Designing an antibody Fv against a Lichenibacterium DUF4164 family protein

The target is a DUF4164 family protein from Lichenibacterium, or possibly one domain of it.

Target sequence: MQPRTADRAARDAESLVAVIDAQRAEQRNAESLLSRLWEARDALRARGSEEARTRLEGLDRDIAAVAARVKQALKLQGELTMQLGQGRSDRGVSAG

Starting Fv: VH: EVQLVESGGGLVQPGGSLRLSCAASGFFAEDYNIHWVRQAPGKGLEWVGALWSNGDTGYNSNLKSRFTISRDTSKNTVYLQMNSLRAEDTAVYYCARSRPYLLYGPLEYWGQGTLVTVSS VL: DIQMTQSPSSLSASVGDRVTITCRASESVSLDLSWYQQKPGKAPKLLIYNADTLQSGVPSRFSGSGSGTDFTLTISSLQPEDFATYYCKQSYDAPLTFGQGTKVEIK

Predicted structure:
Amino acid sequence: MQPRTADRAARDAESLVAVIDAQRAEQRNAESLLSRLWEARDALRARGSEEARTRLEGLDRDIAAVAARVKQALKLQGELTMQLGQGRSDRGVSAG
Amino acid sequence: EVQLVESGGGLVQPGGSLRLSCAASGFFAEDYNIHWVRQAPGKGLEWVGALWSNGDTGYNSNLKSRFTISRDTSKNTVYLQMNSLRAEDTAVYYCARSRPYLLYGPLEYWGQGTLVTVSS
Amino acid sequence: DIQMTQSPSSLSASVGDRVTITCRASESVSLDLSWYQQKPGKAPKLLIYNADTLQSGVPSRFSGSGSGTDFTLTISSLQPEDFATYYCKQSYDAPLTFGQGTKVEIK
Repeated sequence: MQPRTADRAARDAESLVAVIDAQRAEQRNAESLLSRLWEARDALRARGSEEARTRLEGLDRDIAAVAARVKQALKLQGELTMQLGQGRSDRGVSAG
Repeated sequence: EVQLVESGGGLVQPGGSLRLSCAASGFFAEDYNIHWVRQAPGKGLEWVGALWSNGDTGYNSNLKSRFTISRDTSKNTVYLQMNSLRAEDTAVYYCARSRPYLLYGPLEYWGQGTLVTVSS
Repeated sequence: DIQMTQSPSSLSASVGDRVTITCRASESVSLDLSWYQQKPGKAPKLLIYNADTLQSGVPSRFSGSGSGTDFTLTISSLQPEDFATYYCKQSYDAPLTFGQGTKVEIK
């Protein structure tokens, strides 16, 4: 059986905080990788050769994939942060 | 070396127009987001707007009817066209760079600014 | 618009002091908070982005913390060259907005 309501709410909040922290870590890791990929992109762009243009296509796909990871991590952080606030506060007080 | 250099500031009368330039070197401006930020004498920083690498623009809502941001990729230069100028537009105008795949990311490189004075 | 409020507006401190500046957002900006230093007559310089990530070339005595609405910039041991005005900026939603600034004077 579930613990009493107050204990369960505290555990649910701790779980949400842990997931939010994991998403912050993912955001930081993905942004670090993105920075390194972008530096490589700048170098290839400056070369301007046919070989560099072909490699840029693959690199741009990788950059887009990592940028999507950042966007997803931010979205989840926002959603979970809002869920954490609702779980700790009386929503009826806010509405009424 | 990444460098941004603003130019085109000066004295202008109320109701007048002025075009500022932000010349970029050490990187391709079209690959980045370029922002304009202004600072009235003795005051804080105010975001004016940005030209995103994808070509979209965004403006502070108080300014968008009078200010336009554009670029000339052949000159690696971003412009701020300011129309219907008012005394409250008196400020140092900076351009600054942010990376294109971050949502409204940090302003990592700044120019030294150009002064616009709107006075009768 | 998301409003950013810095505290204090100004402070005086001695070389070697620990200095703390706070920035409060009117609504959550997640981790999309950066700090800038501006010395008189100069352009702003990025110190910290993503709330706590130190920009390359910035001395390690600078650090940031916080998320959501409450953020802090800390200078662990104030140096004479840290005399400046400091600004926070949210990058969560347009229009991008800065705090009003905190002027740090060294005594």

All structures here are computed, and each change in binding reflects a model's assessment of the interface, not a measurement.

The first mutant is L:N50→K, in CDR-L2 (H: and L: mark the binder's heavy and light chains, each numbered sequentially, and target residues have no prefix). The parent, meaning the best design so far, is the starting Fv. The model cannot place it reliably on the target, so L:N50 has no known partners. The swap is predicted to leave the binder neither more nor less potent. The placement stays uncertain with lysine, and the parent is unchanged.

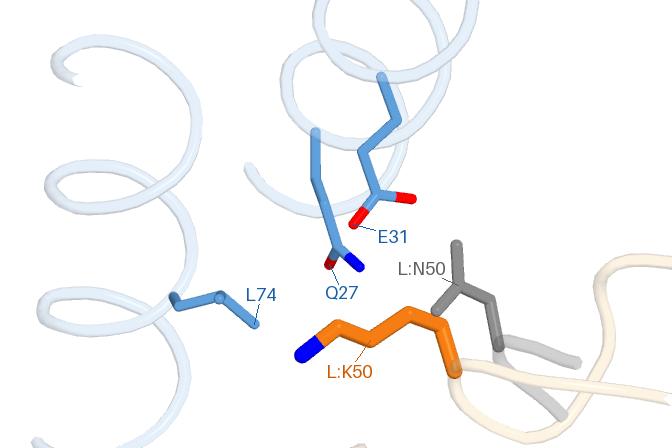
L:N50→K with target Q27, E31 and L74, showing the old side chain in gray, the new one in orange and target residues in blue. Only one of the repeated predictions is pictured each time, with dashes for its possible hydrogen bonds; a bond that most other predictions lack is treated as absent in the text.

H:Y101→V replaces a CDR-H3 tyrosine whose contacts are likewise undefined. With the parent as the baseline, it lowers predicted affinity and is dropped. No dependable binding mode emerges. Valine lacks tyrosine's reach and hydroxyl, and either loss could matter.

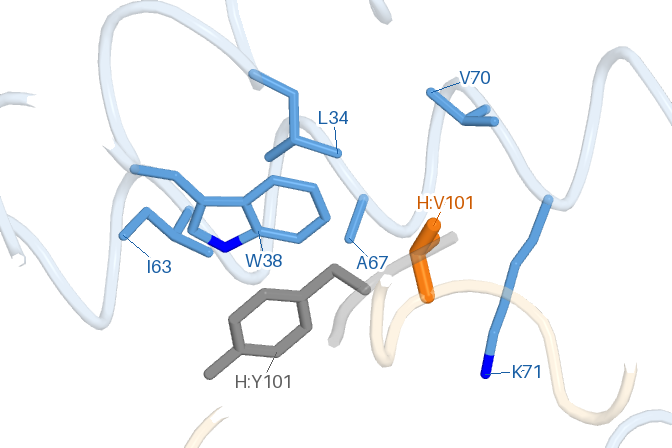
H:Y101→V with target L34, W38, A67 and V70.

L:L31→R puts a positive charge in CDR-L1, where the leucine has no established contacts. It has essentially no effect on predicted binding. The complex remains unresolved, so the parent stays.

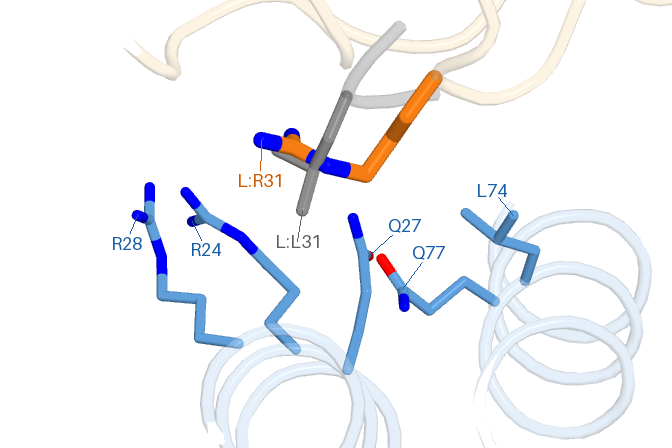
L:L31→R with target R24, Q27, R28, L74 and Q77.

L:L31→N tries a small polar residue in place of the same leucine. Computationally, this mutant binds comparably to the parent. The asparagine rests against target R24, but that contact brings no evident advantage, and leucine is retained.

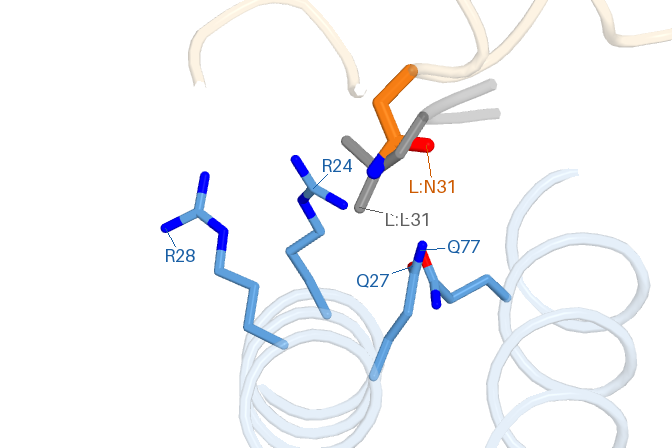
L:L31→N with target R24, Q27, R28 and Q77.

H:Y32→L exchanges a CDR-H1 tyrosine, with no identifiable partner, for an aliphatic side chain. The model rates the binder less potent, and the swap is discarded. Neither version docks convincingly, so contacts cannot explain the drop.

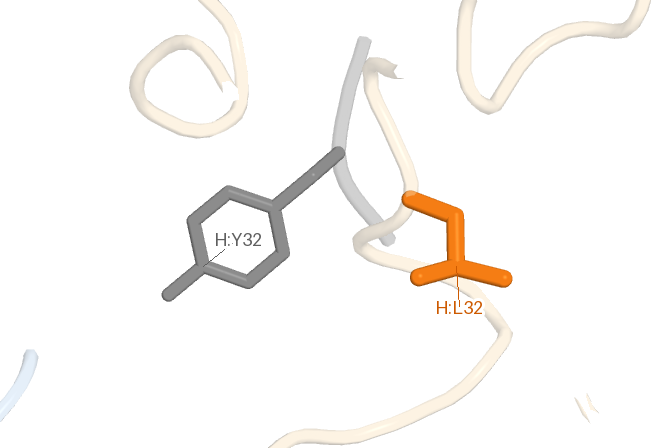
H:Y32→L, with the old binder laid onto the new pose and no target residue close enough to draw.

H:L102→I moves the branch point of a CDR-H3 leucine whose position on the target is uncertain. Predicted affinity stays at the parent's level. The isoleucine touches target L34, a natural hydrophobic pairing, but with no overall gain it is not kept.

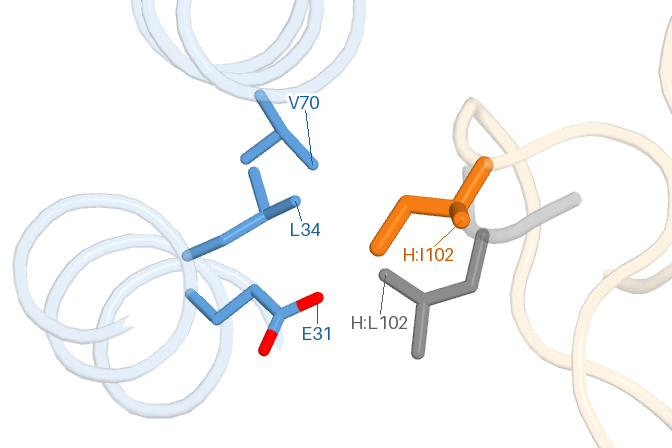
H:L102→I with target E31, L34 and V70.

H:Y101→R returns to the CDR-H3 tyrosine, still without assigned contacts. The swap weakens predicted binding, and the model again finds no reliable placement. Since both a small hydrophobe and a long cation do worse, the position may prefer tyrosine's ring or hydroxyl. Tyrosine stays.

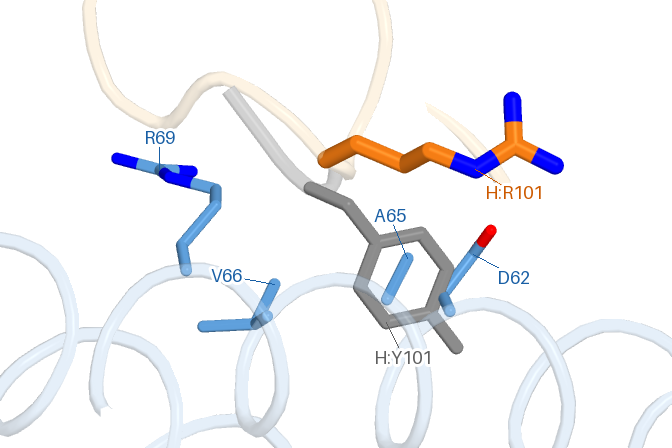
H:Y101→R, with the old binder laid onto the new pose, beside target D62, A65, V66 and R69.

H:Y32→R puts arginine in place of the CDR-H1 tyrosine, which has no defined contacts. Computationally, this mutant binds far more favorably and becomes the parent. The complex now has a defined arrangement, with H:R32 lying against target W38 and forming a salt bridge to D42. Arginine's flat, charged tip suits a tryptophan ring next to an acid, which may be why it helps where leucine does not.

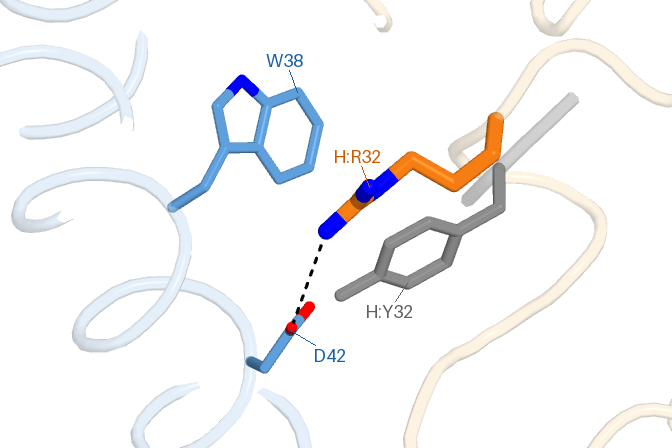
H:Y32→R with target W38 and D42.

L:Y49→T shortens a framework tyrosine that leans on target E31 and hydrogen bonds to it. The binder is predicted to be about as potent as before. Threonine makes no lasting contact with the target, suggesting that this particular hydrogen bond is dispensable. The parent keeps its tyrosine.

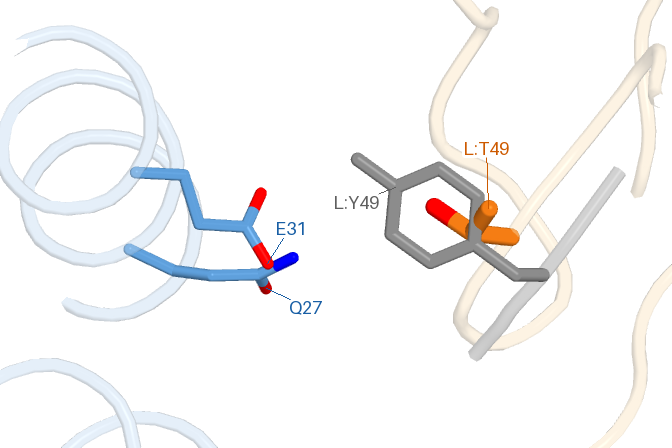
L:Y49→T with target Q27 and E31.

H:Y101→F removes only a hydroxyl. In the parent, this tyrosine hydrogen bonds to target E31 and nestles against E31, L34, A67 and V70. Predicted affinity falls far below baseline, and the swap is rejected. Phenylalanine still touches E31, L34 and V70 but loses A67 and the hydrogen bond. Also gone are the H:R99 salt bridge to E31 and the contacts of H:L102 with L74 and L:L31 with G78. The hydroxyl probably fixes the ring in a position that supports the surrounding interface, consistent with the earlier losses for valine and arginine.

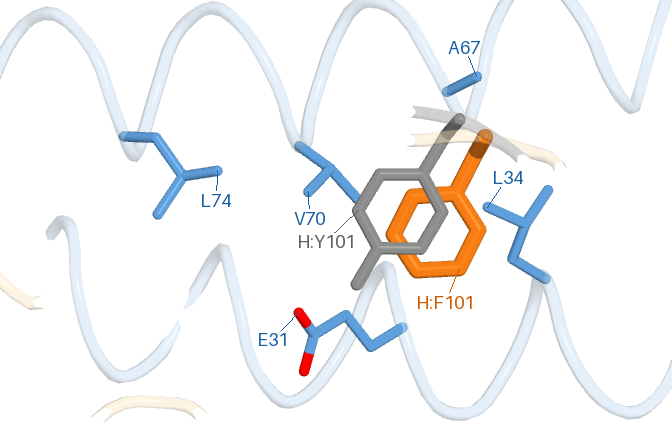
H:Y101→F with target E31, L34, A67, V70 and L74.

L:Y49→N again replaces the framework tyrosine that contacts and hydrogen bonds to target E31. It weakens modelled binding and is set aside. Asparagine only grazes E31, while L:L31 comes away from G78 and T81, and L:N50 loses its hydrogen bond to Q77. Threonine gives up the E31 bond without a penalty, so the likelier cause is the disturbance to neighboring light-chain contacts.

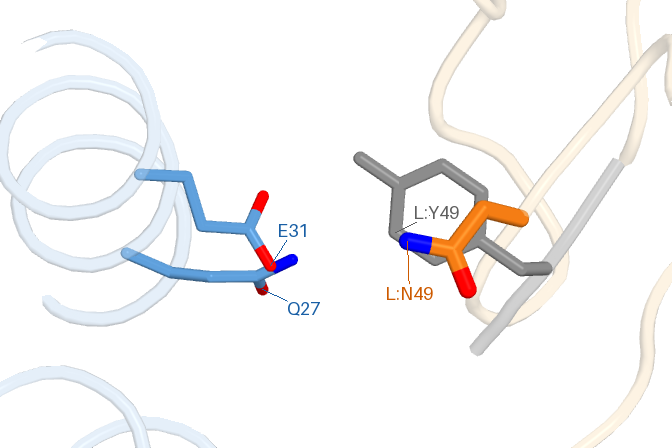
L:Y49→N with target Q27 and E31.

H:F27→L changes a CDR-H1 phenylalanine that just brushes target D42. Computationally, the mutant binds far less favorably than the parent, which stands. The model can no longer settle on a placement. Losing such a faint contact hardly explains this. Aromatics here often support the fold of CDR-H1, so the ring may be positioning the loop that carries H:R32.

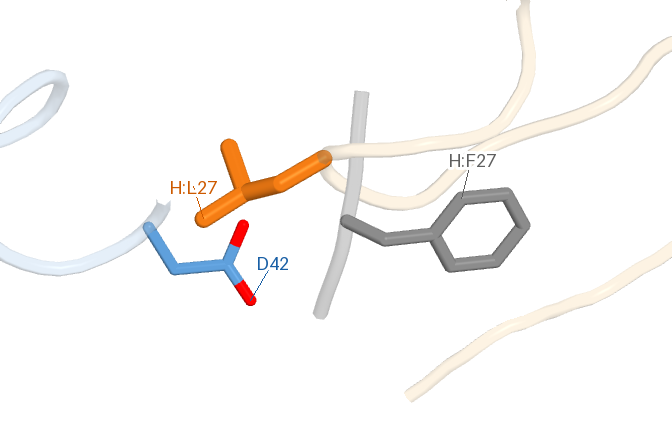
H:F27→L with target D42.

H:R99→K keeps the positive charge of a CDR-H3 arginine that forms a salt bridge with target E31. The swap is predicted to make the binder more potent, and this mutant becomes the parent. Lysine has no persistent target contact, and the H:R32 salt bridge to D42 disappears too. In exchange, H:Y101 reaches L74 and L:T53 hydrogen bonds to Q27. The slimmer cation may let the loops settle into a fit that outweighs the lost ion pairs.

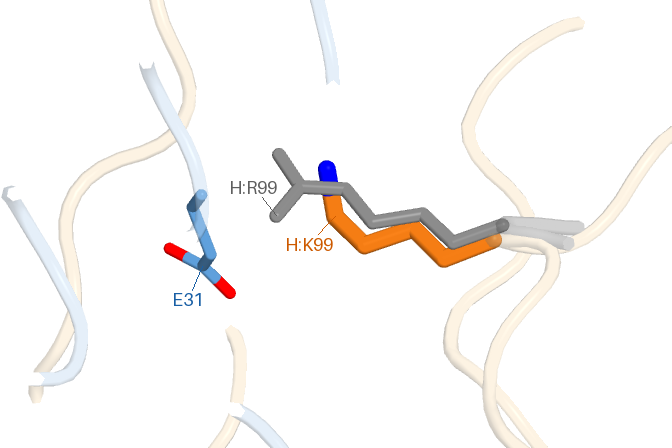
H:R99→K with target E31.

L:D52→N neutralizes a CDR-L2 aspartate that is salt-bridged to target R24. Against the new parent, predicted affinity holds at baseline. Asparagine makes only glancing contact with R24, so the ion pair seems to contribute little, perhaps because water competes for both charges. Aspartate remains.

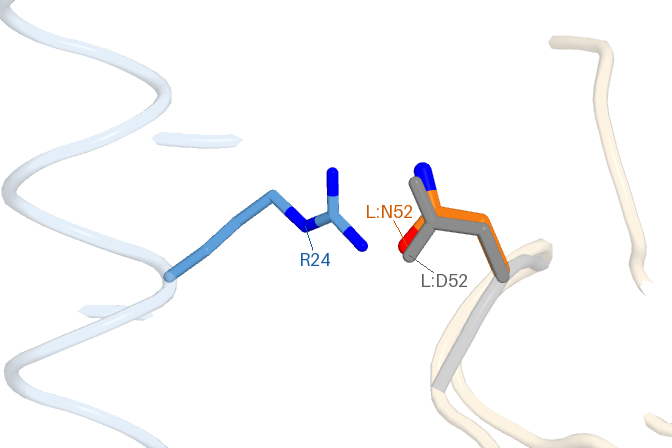
L:D52→N with target R24.

L:N50→I replaces an asparagine that now sits against target L74 and hydrogen bonds to Q77. It greatly weakens predicted binding and is not carried forward. The mutant has no trustworthy placement. Isoleucine cannot supply the hydrogen bond, and its branched shape may crowd the site or strain the loop. Lysine's earlier neutral result says little about this, because that parent had no defined interface to disrupt.

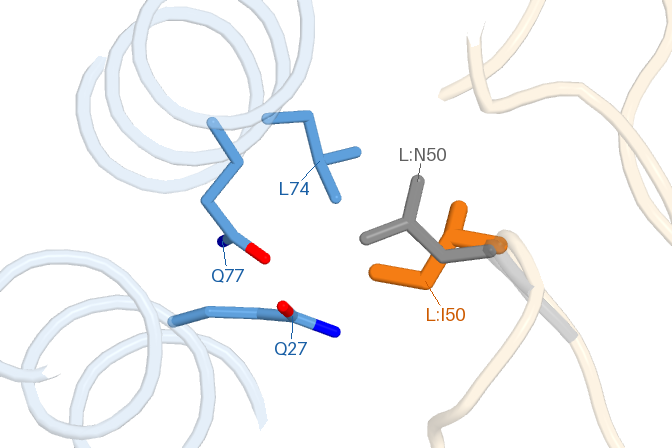
L:N50→I, with the mutant laid onto the earlier design's pose, beside target Q27, L74 and Q77.

L:Y92→E adds a negative charge in CDR-L3, replacing a tyrosine that does not consistently touch the target. Computationally, it binds on a par with the parent. Glutamate finds no regular partner either, so the position probably lies outside the binding surface. The parent is unchanged.

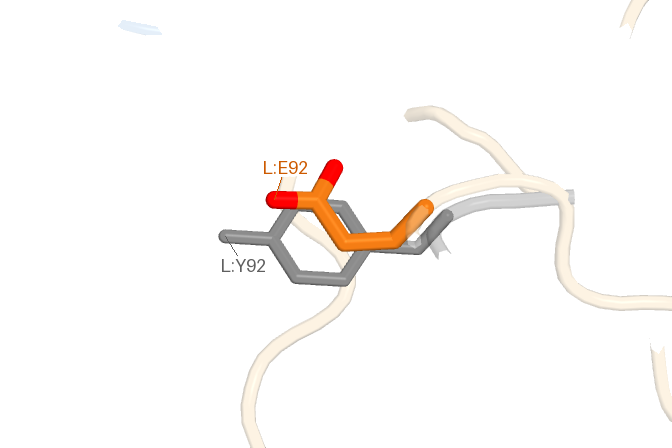
L:Y92→E, with no target residue close enough to draw.

H:K99→L removes the charge from the CDR-H3 lysine, which has no sustained target contact. The model rates the binder far less potent, and lysine is retained. Leucine does not engage the target either, but the binder shifts and H:Y101 loses L74. Since arginine and lysine both support the interface, a long, positive side chain may shape CDR-H3 or complement nearby E31 from a distance.

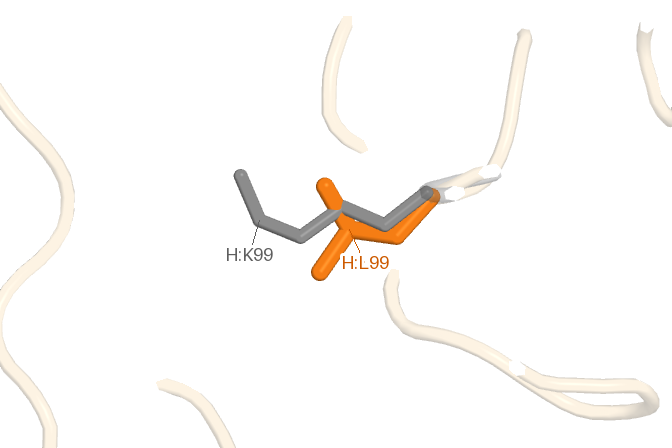
H:K99→L, with no target residue close enough to draw.

The best design overall is the starting Fv with H:Y32→R + H:R99→K. Its interface is modelled with confidence, and it is predicted to bind far better than the start.

Final Fv: VH: EVQLVESGGGLVQPGGSLRLSCAASGFFAEDRNIHWVRQAPGKGLEWVGALWSNGDTGYNSNLKSRFTISRDTSKNTVYLQMNSLRAEDTAVYYCARSKPYLLYGPLEYWGQGTLVTVSS VL: DIQMTQSPSSLSASVGDRVTITCRASESVSLDLSWYQQKPGKAPKLLIYNADTLQSGVPSRFSGSGSGTDFTLTISSLQPEDFATYYCKQSYDAPLTFGQGTKVEIK

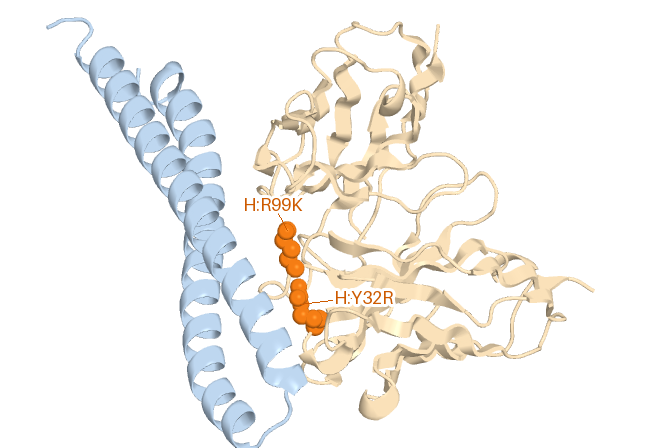
The whole final complex, with the target in pale blue, the binder in pale orange and the side chains that differ from the start as orange spheres.

On this helical target, the predictions favor tyrosine at H:101, with its hydroxyl on E31 and its ring against L34, A67, V70 and L74. They favor arginine at H:32 against W38, a contact that persists even when the D42 salt bridge does not. Asparagine suits L:50, where it meets L74 and Q77. Two positions appear to help indirectly: H:27 does best with its aromatic ring, and H:99 with a cation, preferably lysine.

Other contacts round out the model, though no swap tests them. H:D31 and H:P100 flank W38, H:F28 covers D42, R45 and A46, and L:T53 bonds to Q27. H:D31 pairs with R41, and both H:E30 and H:D31 pair with R45, although H:D31 also lies near the like charge of D42. The leucines at H:102 and L:31 touch L74 and the Q77, G78 and T81 patch respectively, but were varied only before the interface took shape.

The predictions argue against valine, arginine or phenylalanine at H:101, leucine at H:27, H:32 or H:99, isoleucine at L:50 and asparagine at L:49. They tolerate threonine at L:49, asparagine at L:52 and glutamate at L:92. Overall, they favor preserving the fit around H:Y101 and target W38 over keeping every salt bridge.